User: The target is a putative restriction endonuclease domain-containing protein from Lewinellaceae: MTALPMQSVAPRDINLGALGIQPFKITLERYTALIDAGFLDENDKVELIFGQLVEIMPVGKKHGDCIDDLNDFFTPQYFKTHRCRVQNPVNLAHNSQPEPDFALINRASYAQRDGNPIVDDIDLLIEVSDSTLSFDRTIKTNLYAYSGVNEYWIVNLVENVIEVHLSPDLKSGLYNSVSRFGLEEQFESPFCGRVSVKELIKL

The starting nanobody, numbered sequentially along its chain, is: EVQLVESGGGLVQAGGSLRLSCVASGIDLSGSTLAWYRQPPGNERDWVATILFWLETYADSVKGRFTVSRDNAKNTLYLQMNSLEPEDTATYYCWDNLNFIWGQGTLVTVSS

Expert: All structures and binding effects discussed here are computed, not measured.

User: What do Ser32Lys and Thr33Ser in CDR1 do with Thr57His in CDR2?

Expert: The variant is predicted to bind worse. Thr33 originally hydrogen-bonds to target Asn142, and Thr57 to target Tyr146 and the Lys171 backbone, while Ser32 has no steady partner. The variant cannot be placed reliably, so its contacts are unknown.

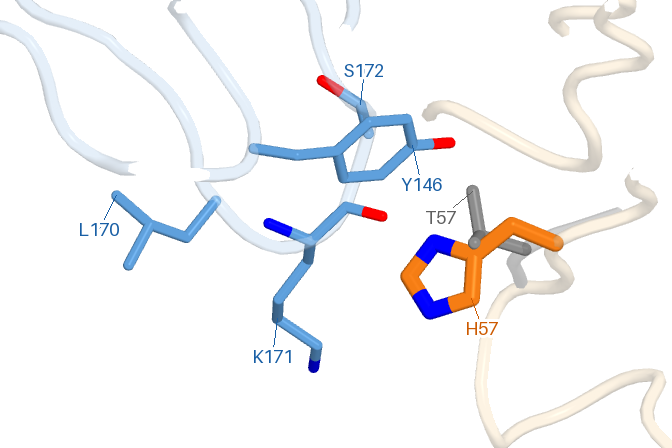
Thr57His near target Tyr146 and Lys171, with the old side chain gray, the new orange and target residues blue. Here and below, any dashes link polar atoms that lie close in one sampled model; some don't hold up in repeat predictions, and the text doesn't count them.

User: What about Ser30Arg and Gly31Ser in CDR1, with Leu52Ser in CDR2?

Expert: Predicted binding is about the same. Arg30 and Ser31 only graze the target. Position 52 trades nonpolar contact with target Phe50, Ile139 and Asn142 for a hydrogen bond to Asn142. The nanobody shifts, and its Asp60 loses a salt bridge to target Lys171. The start remains the working design.

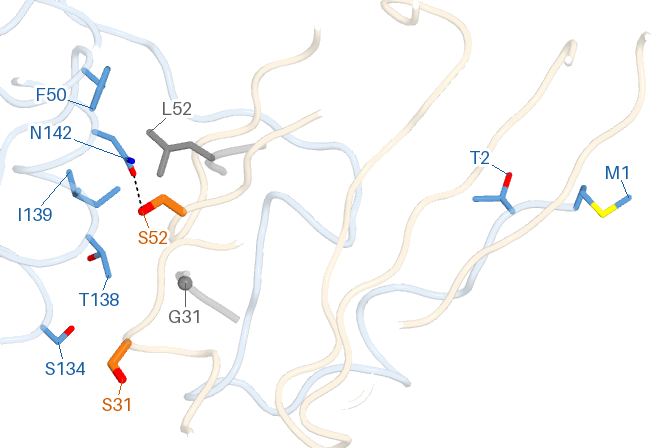
Leu52Ser and Gly31Ser near target Thr138, Ile139 and Asn142.

User: And Leu52Val with Leu55Ile, both in CDR2?

Expert: Again, predicted binding hardly changes. Val52 leaves target Phe50 and reaches Thr138, while Ile55 keeps Phe50 but loses Tyr146. Neither swap is kept.

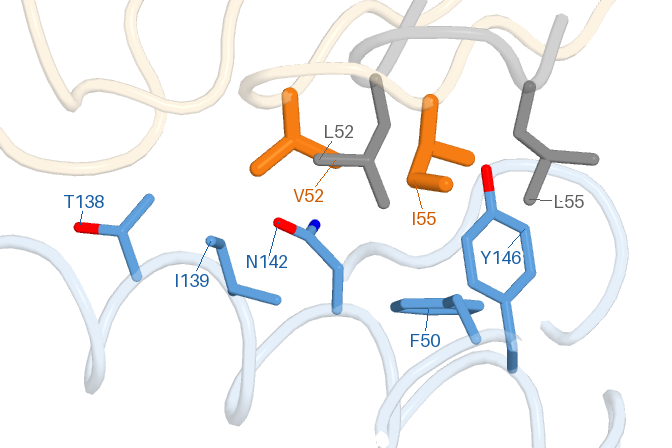
Leu52Val and Leu55Ile near target Phe50, Thr138 and Tyr146.

User: What happens with Phe53Leu in CDR2 and Asn97Gln in CDR3?

Expert: This variant is predicted to bind far better and becomes the working design. Leu53 retains contact with target Ile139. Asn97 rested against target Leu174, whereas Gln97 hydrogen-bonds to target Asn142 and the Arg137 backbone. Its longer side chain plausibly brings the amide within reach of that helix, though neither swap is isolated.

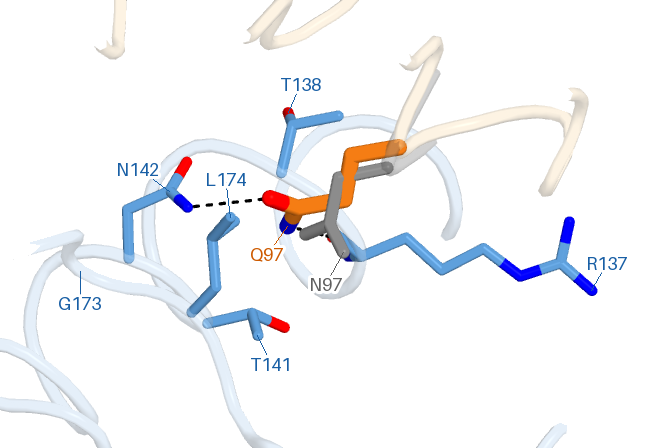
Asn97Gln near target Arg137, Asn142 and Leu174.

User: How does Leu52Val fare alone on that design?

Expert: It is predicted to bind better and is carried forward. Leucine touched target Phe50, Ile139, Asn142 and Tyr146; valine keeps Phe50 and Asn142. The smaller side chain may fit more easily, but the contacts alone don't explain the gain.

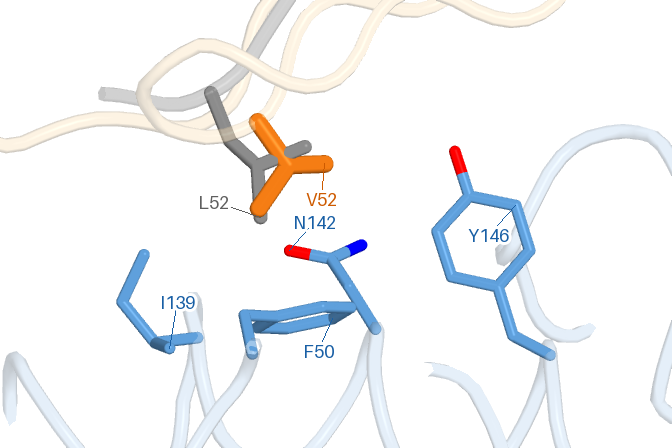
Leu52Val near target Phe50, Ile139 and Asn142.

User: What about Thr33Asn, Thr50Tyr in CDR2, and Leu53Phe?

Expert: The prediction is far worse binding, with no dependable placement. Thr33 had bonded to target Asn142, Thr50 to the target's Ser172 backbone, and Leu53 lay against target Phe50 and Ile139. Every replacement is larger, so crowding is possible.

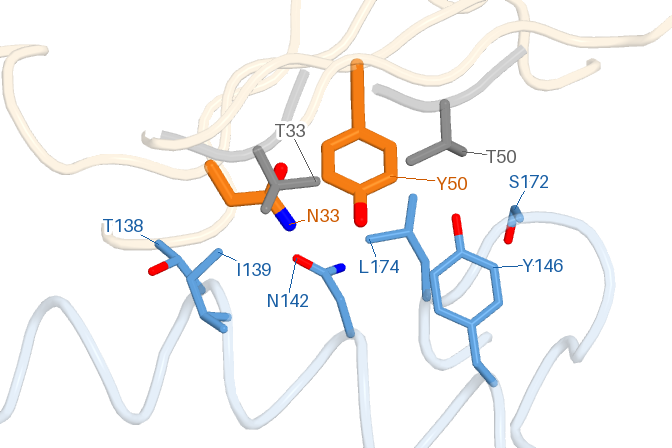
Thr50Tyr and Thr33Asn near target Asn142, Ser172 and Leu174.

User: And Asp28Pro in CDR1, with Leu55Ile and Thr57Ser?

Expert: These are predicted to bind about as well as the working design, which stays. Position 28 still has no steady partner. Ile55 keeps target Phe50 but loses His94 and Tyr146. Ser57 preserves threonine's hydrogen bonds, as it also carries a hydroxyl.

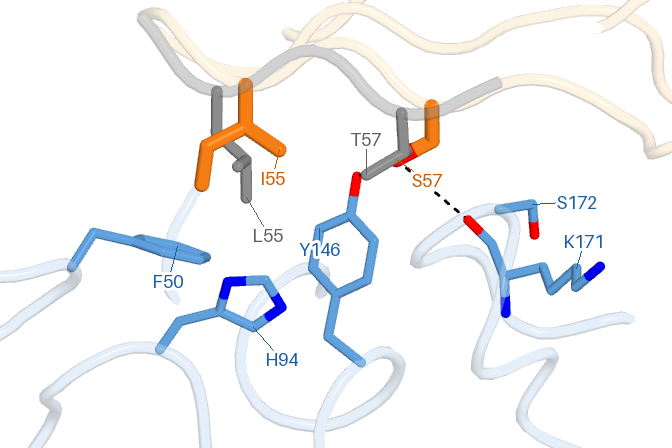
Thr57Ser and Leu55Ile near target Phe50, Tyr146 and Lys171.

User: What do Thr33Gly and Thr57Ile do?

Expert: The pair is predicted to bind worse. Both swaps remove hydroxyls: Gly33 loses the bond to target Asn142, and Ile57 touches target Tyr146 without bonding to it or Lys171. New hydrogen bonds elsewhere apparently don't compensate.

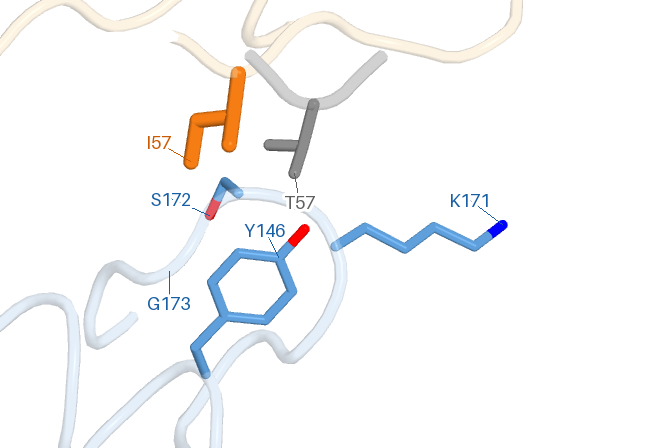
Thr57Ile near target Tyr146 and Lys171.

User: How about Ser32Arg with Leu53Val?

Expert: Predicted binding is worse. Ser32 brushed target Thr138, but Arg32 finds no steady partner. The shorter Val53 keeps target Ile139 and loses Phe50. The nanobody's Tyr37 and Phe100 also lose target Leu174 and Val178 respectively, so reduced nonpolar contact may be responsible.

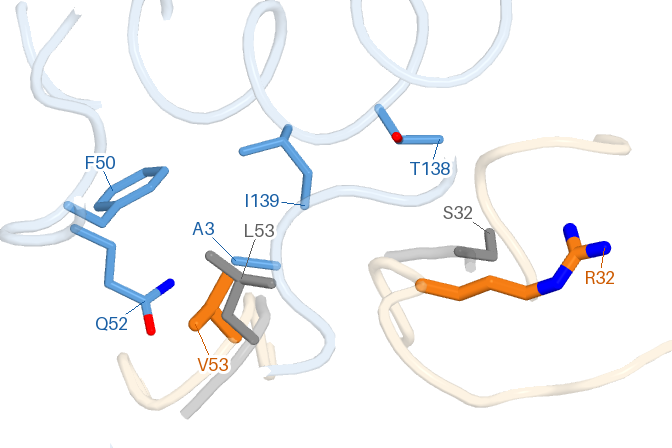
Leu53Val and Ser32Arg near target Phe50, Thr138 and Ile139.

User: What about Leu55Glu with Leu98Glu in CDR3?

Expert: This variant is predicted to bind far worse. Glu55 gains a salt bridge to target Lys25 and a hydrogen bond to His94, but loses Tyr146. Glu98 bonds to target Ser134 and loses Arg137. Stripping water from charged groups is costly, which may outweigh the new bonds.

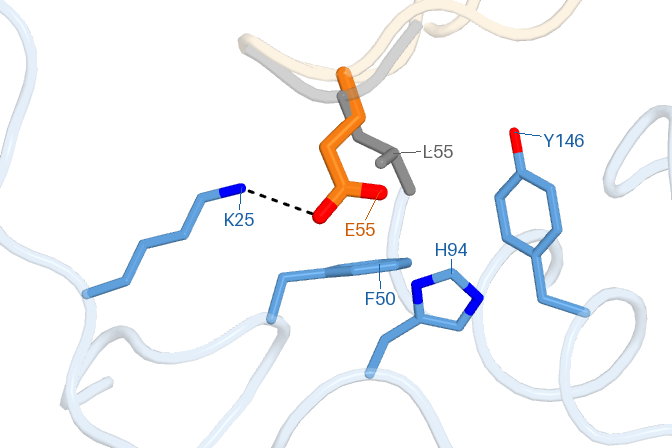
Leu55Glu near target Lys25, Phe50 and His94.

User: And Leu55Tyr, Thr57Ile and Leu98Gly together?

Expert: Far worse binding is predicted, and the modelled placement is unreliable. The swaps add bulk beside target Phe50, remove the hydroxyl bonded to target Tyr146, and delete the side chain lying along target Ser134, Arg137 and Thr138. Any could contribute.

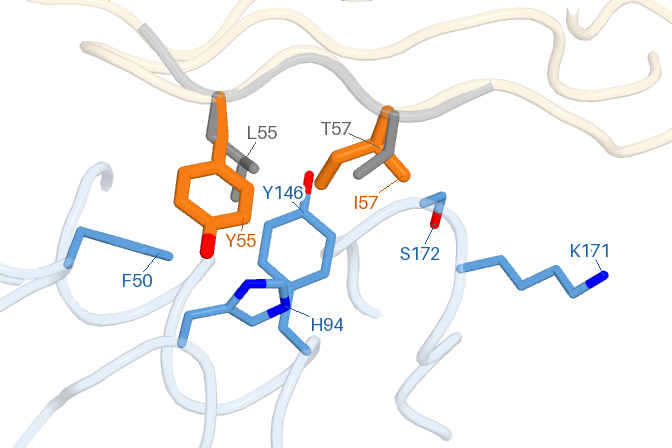
Leu55Tyr and Thr57Ile near target Phe50 and Tyr146, with the variant laid onto the earlier design's pose.

User: What happens with Thr50Leu, plus Leu98Ile and Phe100Leu in CDR3?

Expert: They are predicted to bind better and enter the working design. Position 50 exchanges its bond to the target's Ser172 backbone for hydrophobic contact with Leu174. Ile98 keeps target Thr138, leaves Ser134 and Arg137, and hydrogen-bonds through its backbone to Arg180. Leu100 keeps target Val178 and trades Arg137 for Arg180. The nanobody's Trp54 also gains contact with target Ile49.

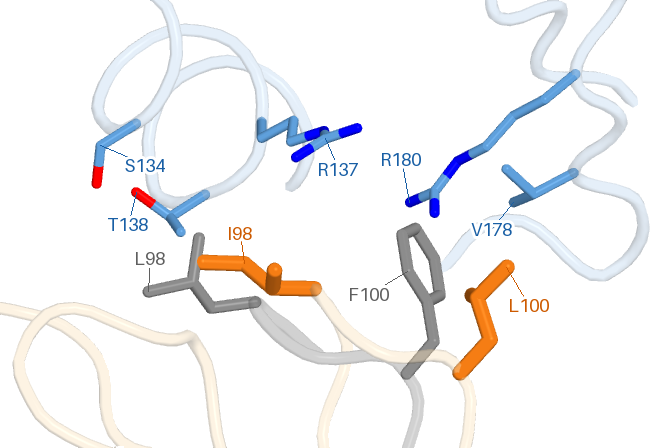
Leu98Ile and Phe100Leu near target Thr138, Val178 and Arg180.

User: What if Leu50Thr alone reverses one of those?

Expert: It is predicted to bind far worse. Thr50 regains the target's Ser172 backbone but loses Leu174, and the nanobody's Thr33 loses target Asn142. This isolates position 50, where hydrophobic contact appears more valuable than the hydrogen bond.

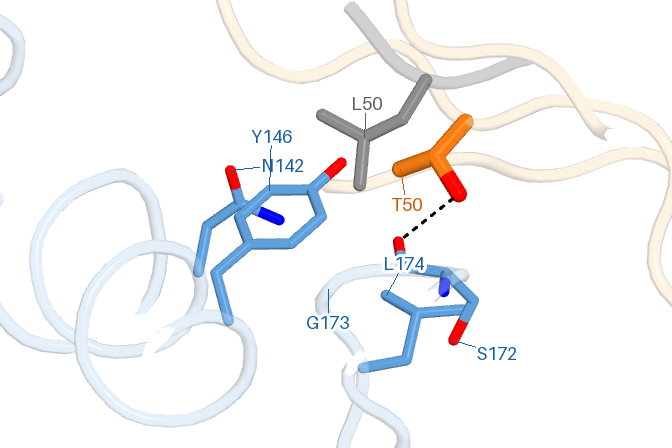
Leu50Thr near target Ser172 and Leu174.

User: And Ser32Asn with Leu50Thr?

Expert: That too is predicted to bind far worse. Asn32 merely skims target Thr138, as serine did. Thr50 again trades target Leu174 for Ser172, and the nanobody's Trp54 loses its bonds to the target's Ile49 and Phe50 backbone. Leu50Thr alone could account for the decline.

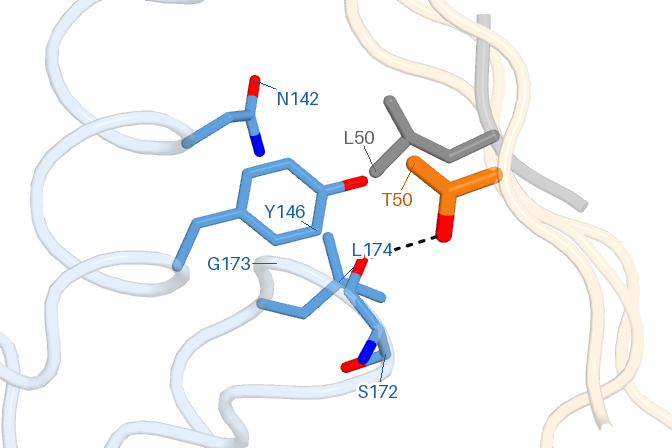
Leu50Thr near target Asn142, Ser172 and Leu174.

User: What about Leu50Thr with Ile98Leu?

Expert: Predicted binding is worse. Thr50 makes the same trade, while Leu98 touches target Ser134 and Thr138 but loses the bond to Arg180. The contacts don't explain why the drop is milder than with Leu50Thr alone.

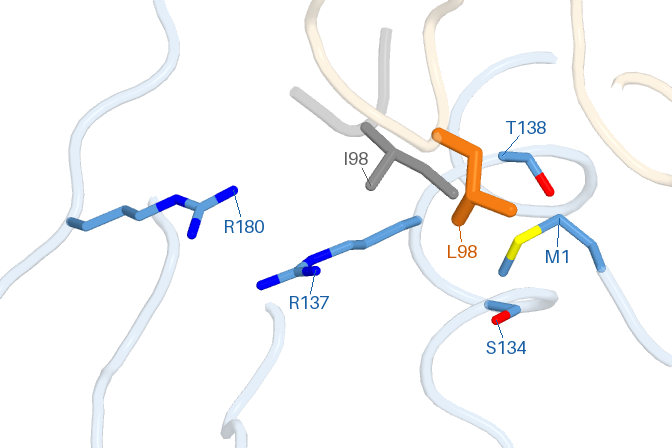
Ile98Leu near target Ser134, Thr138 and Arg180.

User: And Ile98Leu by itself?

Expert: It is predicted to bind worse. Leu98 lies against target Arg137 and Thr138 without the Arg180 bond, and the nanobody's Leu100 loses target Val178 and Arg180. Isoleucine branches closer to the backbone, which may hold CDR3 in a shape suited to that strand.

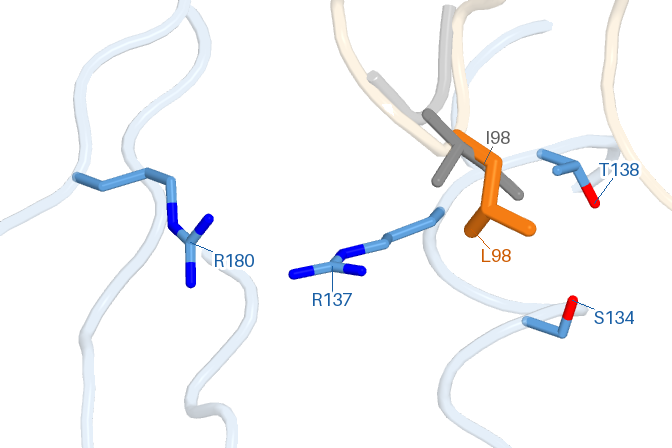
Ile98Leu near target Arg137, Thr138 and Arg180.

User: What does Thr57Ser do together with Ile98Leu?

Expert: The pair is predicted to bind far worse. Leu98 again loses target Arg180. Ser57 still hydrogen-bonds to target Tyr146 but no longer nestles against it. The drop exceeds that of Ile98Leu alone, suggesting threonine's methyl matters here, although serine kept that contact and was tolerated in an earlier variant.

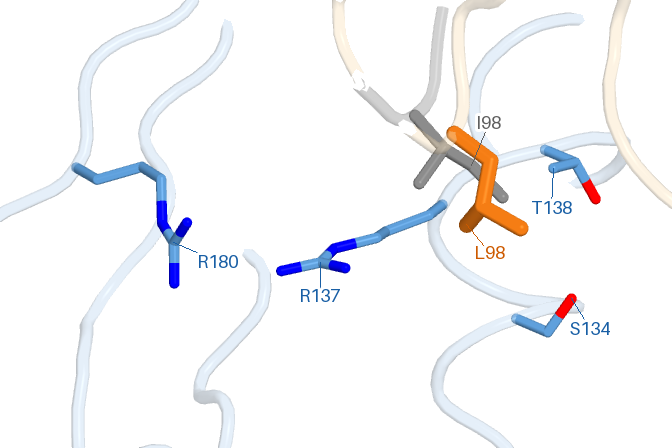
Ile98Leu near target Ser134, Arg137 and Arg180.

User: How about Leu50Thr with Val52Ile?

Expert: The prediction is far worse binding. Thr50 again exchanges target Leu174 for Ser172. Val52 now sits against target Thr138 and Ile139, whereas Ile52 touches Ile139, Asn142 and Tyr146. The nanobody's Asp60 regains its salt bridge, but Trp54 loses its bonds to the target backbone. Isoleucine offers no evident rescue.

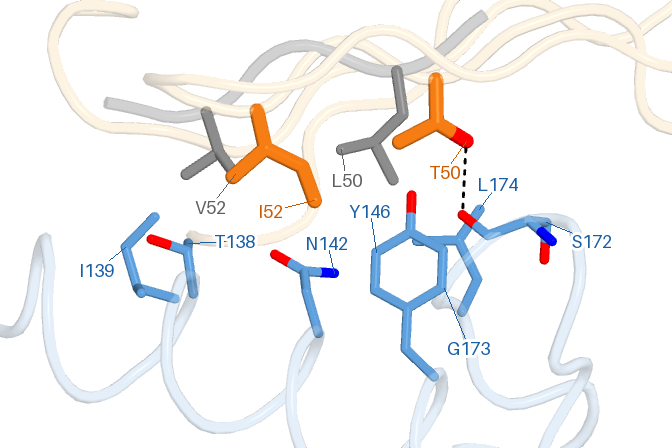
Val52Ile and Leu50Thr near target Ile139, Asn142 and Leu174.

User: Which design is best overall, and what does this target want?

Expert: The working design, carrying Thr50Leu, Leu52Val, Phe53Leu, Asn97Gln, Leu98Ile and Phe100Leu, is predicted to bind far better than the start, with a confidently modelled interface.

Its sequence is: EVQLVESGGGLVQAGGSLRLSCVASGIDLSGSTLAWYRQPPGNERDWVALIVLWLETYADSVKGRFTVSRDNAKNTLYLQMNSLEPEDTATYYCWDQINLIWGQGTLVTVSS

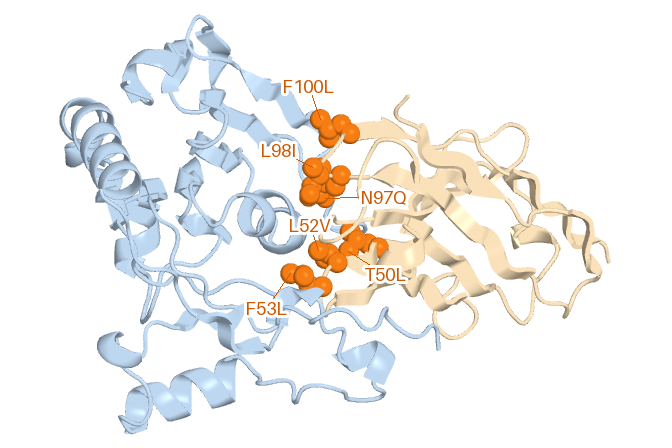
The final complex, with the target pale blue, the nanobody pale orange and side chains that differ from the start as orange spheres.

The predictions favor moderately sized hydrophobic side chains on the nanobody: Leu50 against target Leu174, Val52 against Thr138 and Ile139, and Ile98 against Thr138, with its backbone bonded to Arg180. Single swaps support each of these. Leu53 beside target Phe135 and Ile139, and Leu100 beside Val178 and Arg180, fit the pattern but were only changed in combination.

They also favor well-placed neutral polar groups: Gln97 and Thr33 bonding to target Asn142, and Thr57 to Tyr146. The nanobody's Trp54 and Leu55 cover the region around target Phe50, while framework Tyr37 and Trp47 meet the target's Lys171 to Leu174 loop.

The clearest things to avoid are threonine at nanobody position 50 and leucine at 98. Paired glutamates at 55 and 98, and combinations removing the hydroxyl at 33 or 57, are also predicted to bind worse. An added hydrogen bond or salt bridge does not reliably make up for lost nonpolar contact.